The target was the cadherin domain of human Cadherin-15.

Target sequence: VLAPPPPGSLCSEPHQGPGLLLGATDEDLPPHGAPFHFQLSPRLPELGRNWSLSQVNVSHARLRPRHQVPEGLHRLSLLLRDSGQPPQQREQPLNVTVCRCGKDGVCLP

Starting minibinder: MSKKKFKLEIKSYIKKDAYGFWEWHGIIYLNGRVINIMTEPREDYRDESKKAFIKKFKKIKKELKKQ

Folding the sequences together gives this model.
């Protein structure tokens, strides 16, 4: 099963912190070959206008807002796809808490 | 120790993503198999990501030559 890590927090400003690192974690499944592909769900096209994914290696991607986004809970959805034969994919909900951050990139209370 | 022969290749290209934004792609192959990938959909980071990816390629090349 493809699964990103548990959702975390993001700073409202796009470059104030490191963004949210997402990974295909160890699963109790037969290995389906890397690379794993992360994509914002095409069913919600507004996600791509507000959020970006940068793939950082064969199993990880980093999520950032494209511009300042409101604080609070944001409900996103990802499409995760492996490179197996046949390729498998799934929609994965992802809840992200957006906060205002201090200089250290840590959420303010 | 004898040197191993490695076919190490790097490729990069730009394509439009599903959301209409241009993104840069980088891929490193070792003996025909993908060992690293990176994408950068942000124009202001594209050149820095490309530089970092080339550095990683050179680092891998150096490590293979030590063997």
């Amino acid at each position: 099963v493809l699964a990103p890590p548990p959702p975390g927090s993001l700073c409202s400003e796009p470059h104030q912190g490191p963004g949210l690192l997402l990974g295909a974690t160890d699963e109790d499944l037969p290995p389906h070959g890397a690379p794993f592909h992360f994509q914002l769900s095409p069913r919600l096209p507004e996600l791509g206008r507000n959020w970006s994914l940068s793939q950082v290696n064969v199993s990880h991607a980093r999520l950032r807002p494209r511009h300042q986004v409101p604080e609070g809970l944001h409900r996103l959805s990802l499409l995760l796809r492996d490179s197996g034969q046949p390729p498998q994919q799934r929609e994965q909900p992802l809840n992200v808490t957006v906060c205002r951050c201090g200089k250290d990139g840590v959420c303010l209370p | 120790m004898s040197k191993k022969k490695f076919k190490l290749e790097i490729k990069s290209y730009i394509k439009k993503d599903a959301y209409g934004f241009w993104e840069w792609h980088g891929i490193i192959y070792l003996n025909g198999r993908v060992i690293n990938i990176m994408t950068e959909p942000r124009e202001d980071y594209r050149d820095e990501s490309k530089k970092a990816f080339i550095k990683k390629f050179k680092k891998i090349k150096k490590e293979l030559k030590k063997q």

All structures and binding effects here are model predictions, and experiments might show otherwise.

## R42D

Binder Arg42, in a loop, lay against target His15 and hydrogen-bonded to it. The R42D mutant was predicted to bind far better than the starting design and became the reference, the design on which further substitutions were made. Asp42 kept the hydrogen bond, while binder Asp44 gained contact with His15 and binder Tyr45 lost its bond to it. The histidine may prefer a short acidic neighbor to a long cationic one.

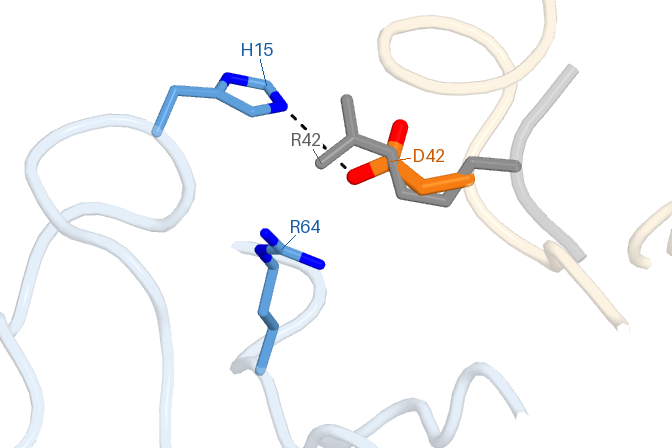
R42D beside target His15 and Arg64, with the old side chain gray, the new one orange and target residues blue. Dashes in these pictures mark polar contacts in a single prediction; the description keeps to bonds found in a majority of the models.

## E40H

Glu40, on the binder's third strand, only grazed target Ser54. Modeling E40H suggested severely impaired binding, so the glutamate stayed. No reliable bound arrangement emerged, leaving no contacts to explain the loss.

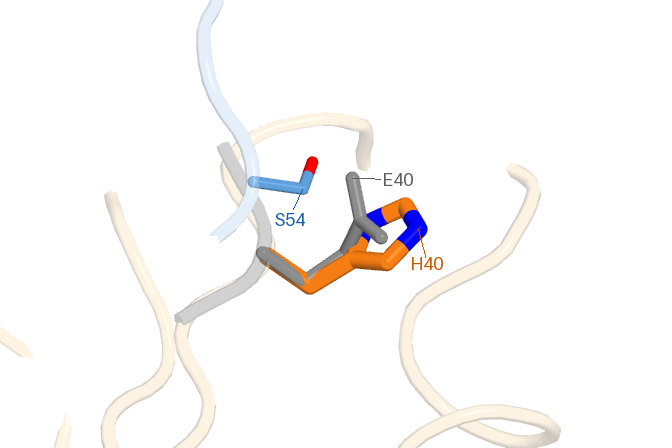
E40H beside target Ser54.

## T39E

On the same strand, binder Thr39 paired backbone to backbone with target Gln55, rested against it and made a further hydrogen bond to its main chain. The predicted affinity of T39E was far below that of the reference. The mutant could not be placed confidently on the target, perhaps because a charge is hard to accommodate beside the paired strands.

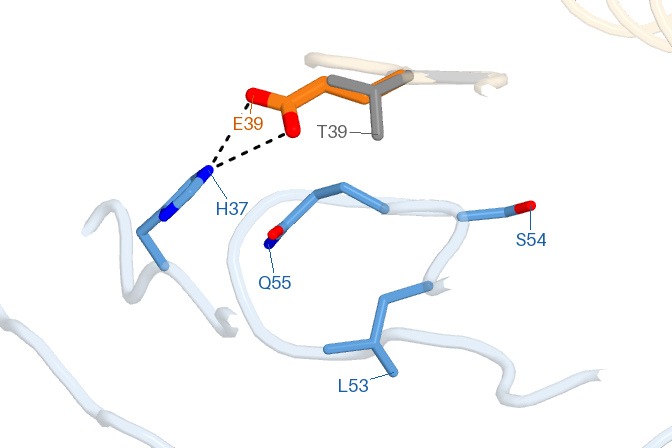
T39E with target His37, Leu53, Ser54 and Gln55.

## N36M

Binder Asn36, also on the third strand, brushed target Val56, Asn57 and Val58. The computed verdict on N36M was that it was detrimental. Methionine made fuller contact with Asn57, so added contact alone was apparently not enough here.

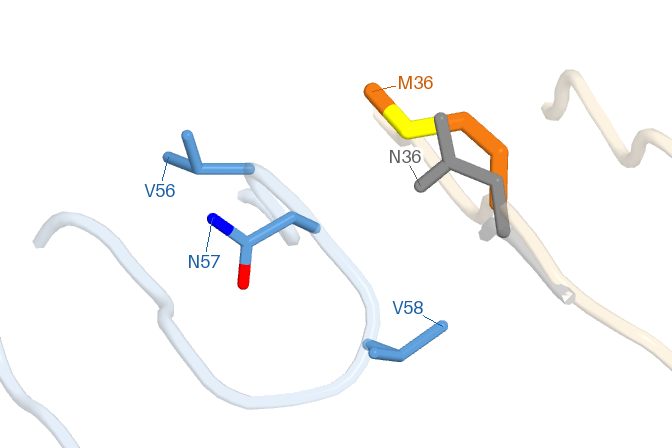
N36M with target Val56, Asn57 and Val58.

## P41D

Binder Pro41, in the loop after that strand, sat against target Ser52, Leu53 and Ser54. P41D yielded a binder expected to grip more firmly, and it joined R42D in the reference.

Asp41 touched Ser52 and hydrogen-bonded to it and to the Leu53 backbone. It also engaged target Arg66 through a backbone hydrogen bond and a salt bridge, while binder Asp17 lost its own bridge to that arginine. This polar network, which proline cannot form, probably outweighed the loss.

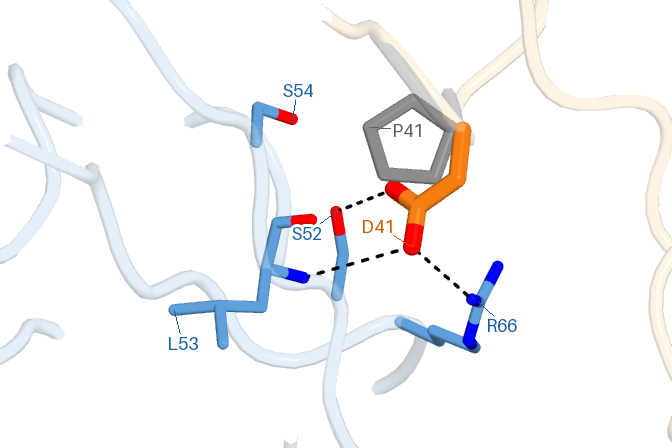
P41D with target Ser52, Leu53, Ser54 and Arg66.

## I37N

Ile37, on the binder's third strand, nestled against target Gln55 and Val58 and paired with the backbone of target Asn57. The I37N mutant was predicted to bind worse than the reference. Asn37 still touched Gln55 and Val58 and bonded to the Val58 backbone, and binder Lys56 gained a bond to the backbone of target Val56. The Asn57 pairing disappeared, however, and the new bonds seemingly could not replace it and the hydrophobic side chain.

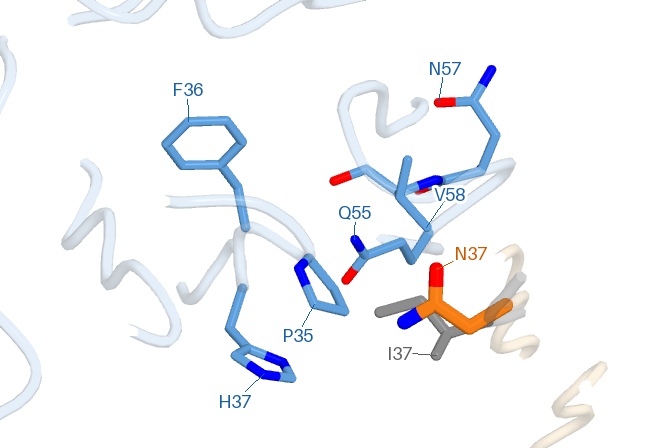
I37N with target residues including Gln55, Asn57 and Val58.

## F21E

Phe21, on the binder's second strand, leaned on target Arg66. When F21E was modeled, binding appeared greatly weakened. Despite its complementary charge, Glu21 found no lasting target contact, and the hydrogen bond to target His15 passed from binder Asp42 to Tyr45. Losing the ring's broad surface against the arginine was a plausible cause.

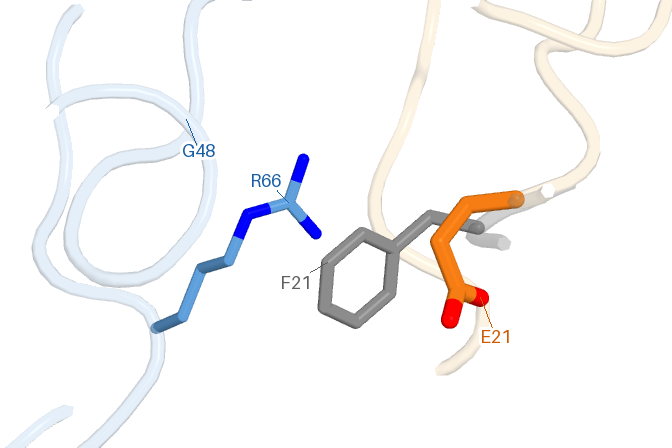
F21E with target Gly48 and Arg66.

## Y19D

Binder Tyr19, in a loop, touched target Pro45, Gly48 and Arg49 and hydrogen-bonded to the Pro45 backbone. The computed affinity of Y19D was about that of the reference, which stayed unchanged. Asp19 retained only the Gly48 and Arg49 contacts. Elsewhere, binder Lys56 gained a bond to target Val56, and binder Asp41 lost its bond to target Leu53. The tyrosine ring seemed dispensable.

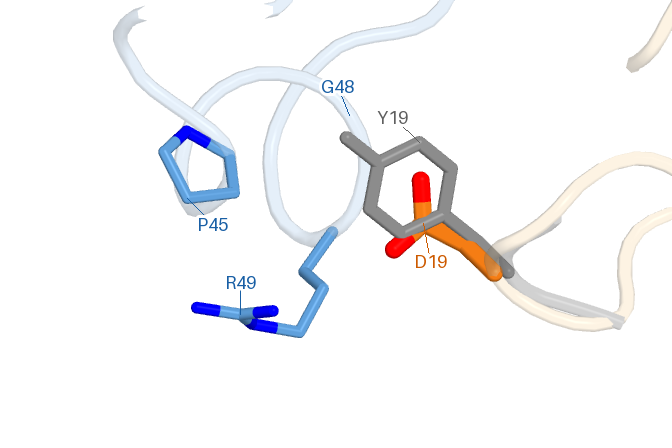
Y19D with target Pro45, Gly48 and Arg49.

## Y19F

Y19F kept that ring but removed the hydroxyl from the residue that had bonded to target Pro45. The prediction rated it essentially inconsequential, and tyrosine was retained. Phe19 lay against target Leu40, Pro42, Pro45 and Gly48. The hydrogen bonds from binder Glu40 to target Ser54 and from binder Asp42 to target His15, both present in the reference, vanished, suggesting that neither was essential.

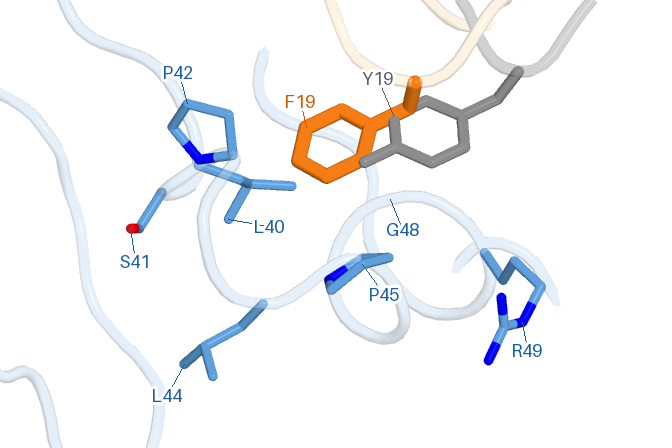
Y19F with target residues including Leu40, Pro42, Pro45 and Gly48.

## I37S

I37S put a small polar residue where binder Ile37 met target Gln55, Asn57 and Val58. It gave a binder predicted to hold on far less firmly than the reference. No trustworthy complex was obtained, but serine probably offered too little nonpolar surface and less support for the strand.

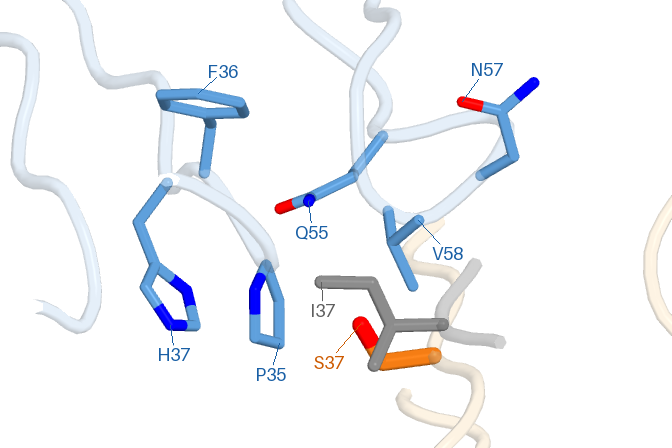
I37S with target residues including Gln55, Asn57 and Val58.

## I37H

I37H replaced the same isoleucine, lying against target Gln55 and Val58, with a polar ring. This mutant bound far worse than the reference in the model. His37 only skimmed Gln55, Asn57 and Val58, and the backbone pairing was gone. Bulk alone apparently could not stand in for a branched hydrophobic side chain.

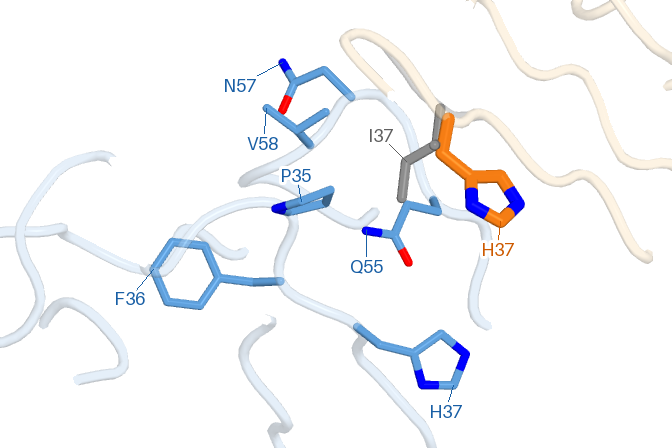
I37H with target residues including Gln55, Asn57 and Val58.

## T39L

T39L made binder Thr39, the partner of target Gln55, nonpolar. In the model it appeared to leave binding about the same, and it was not kept. Leu39 preserved the backbone pairing and contact with Gln55 but lost the additional hydrogen bond, which was therefore probably optional. Binder Glu40 also lost its bond to target Ser54, while binder Lys56 gained one to target Val56.

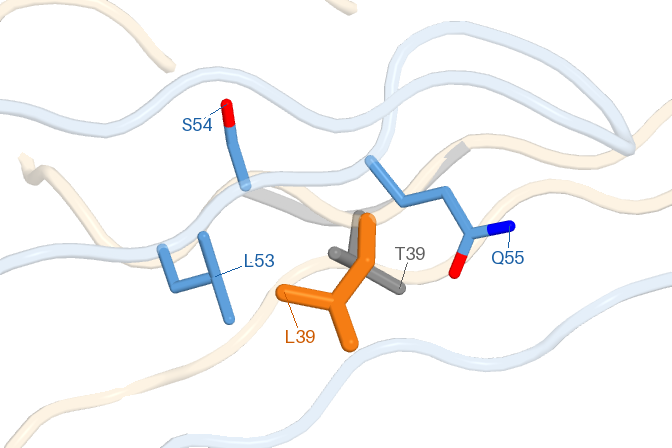
T39L with target Leu53, Ser54 and Gln55.

## N36H

In the reference, binder Asn36 made only glancing contact with target Asn57 and Val58. The predicted affinity of N36H was higher, and this mutant became the reference. His36 settled against Asn57. Methionine had done so too and fared worse, so the benefit may have come from histidine's flat, polar ring suiting the target's amide.

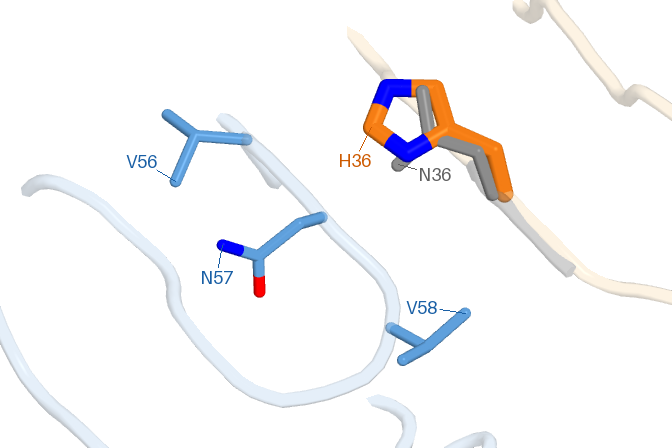
N36H with target Val56, Asn57 and Val58.

## E40S

Binder Glu40 hydrogen-bonded to target Ser54 in this reference. The computed verdict on E40S was strongly unfavorable. Ser40 scarcely reached Ser54, and the bond to target His15 shifted from binder Asp42 to Tyr45. Y19F had undergone the same hydrogen-bond changes harmlessly, so these do not explain the drop. Since histidine also failed here, glutamate's charge may have mattered.

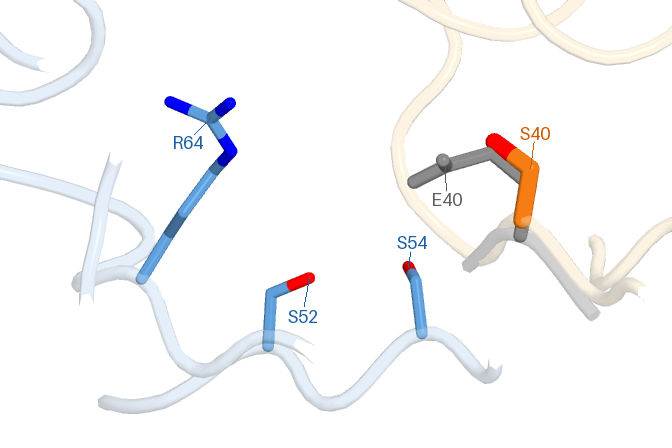
E40S with target Ser52, Ser54 and Arg64.

## T39N

T39N placed a neutral amide where binder Thr39 bonded to target Gln55. The resulting binder was expected to grip about as firmly as the reference and was not carried forward. Asn39 reproduced threonine's interactions with Gln55, although binder Asp41 lost its close fit to target Ser52 and its bond to target Leu53. As with leucine, an uncharged residue that preserved the pairing seemed sufficient.

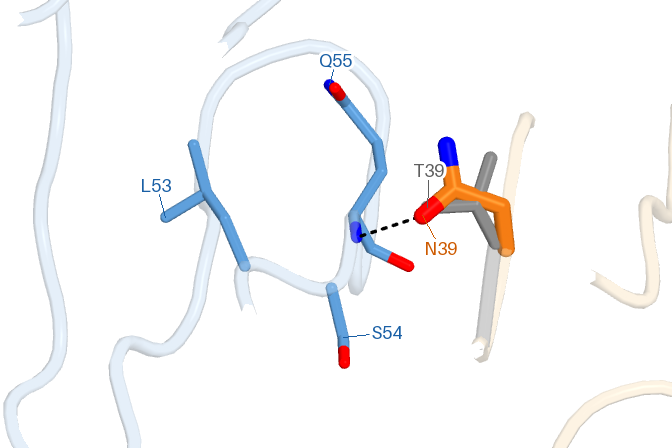
T39N with target Leu53, Ser54 and Gln55.

## F21R

F21R introduced a positive charge where binder Phe21 rested on target Arg66. Modeled binding appeared largely unaffected, and phenylalanine stayed. Arg21 lay against Arg66 despite their like charges and hydrogen-bonded to the backbone of target Gly48. Together with F21E, this suggested that maintaining contact mattered more here than matching charges.

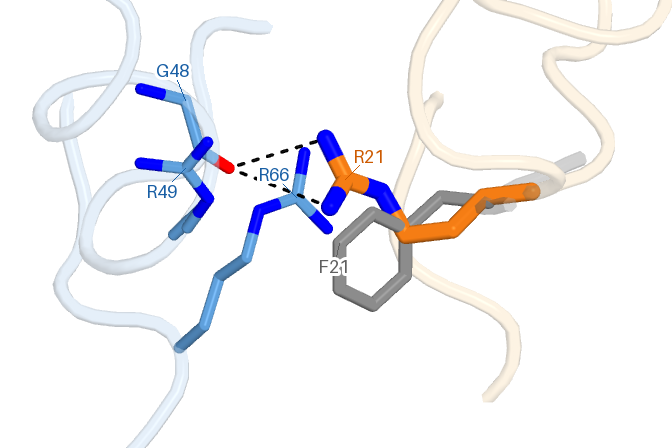
F21R with target Gly48, Arg49 and Arg66.

## What the target wants

The best design combined R42D, P41D and N36H. It had a confidently modeled interface and was predicted to bind far better than the start.

Final sequence: MSKKKFKLEIKSYIKKDAYGFWEWHGIIYLNGRVIHIMTEDDEDYRDESKKAFIKKFKKIKKELKKQ

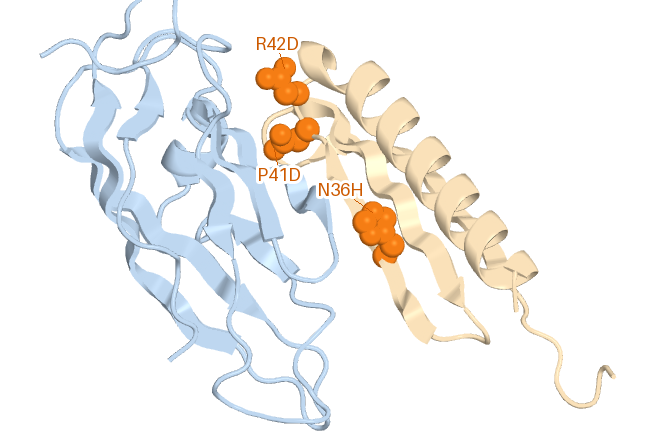
The final complex, with the target pale blue, the binder pale orange and the side chains changed by N36H, P41D and R42D as orange spheres.

The predictions favored a binder whose third strand paired with the target backbone at Gln55 and Asn57. On that binder strand, position 37 did best as hydrophobic, branched isoleucine, and every polar replacement tried was worse. Position 39 accepted threonine, leucine or asparagine but not glutamate. Position 36 gained from histidine and suffered from methionine.

From the end of the strand into the loop, the predictions favored an acidic run: binder Glu40 beside target Ser54, Asp41 engaging target Ser52 and Arg66, and Asp42 facing target His15. Histidine and serine at position 40 were both costly. Binder position 21 suited a large side chain able to lie against target Arg66, either phenylalanine or arginine, with glutamate best avoided. Position 19 was forgiving, with tyrosine, phenylalanine and aspartate predicted to serve about equally well.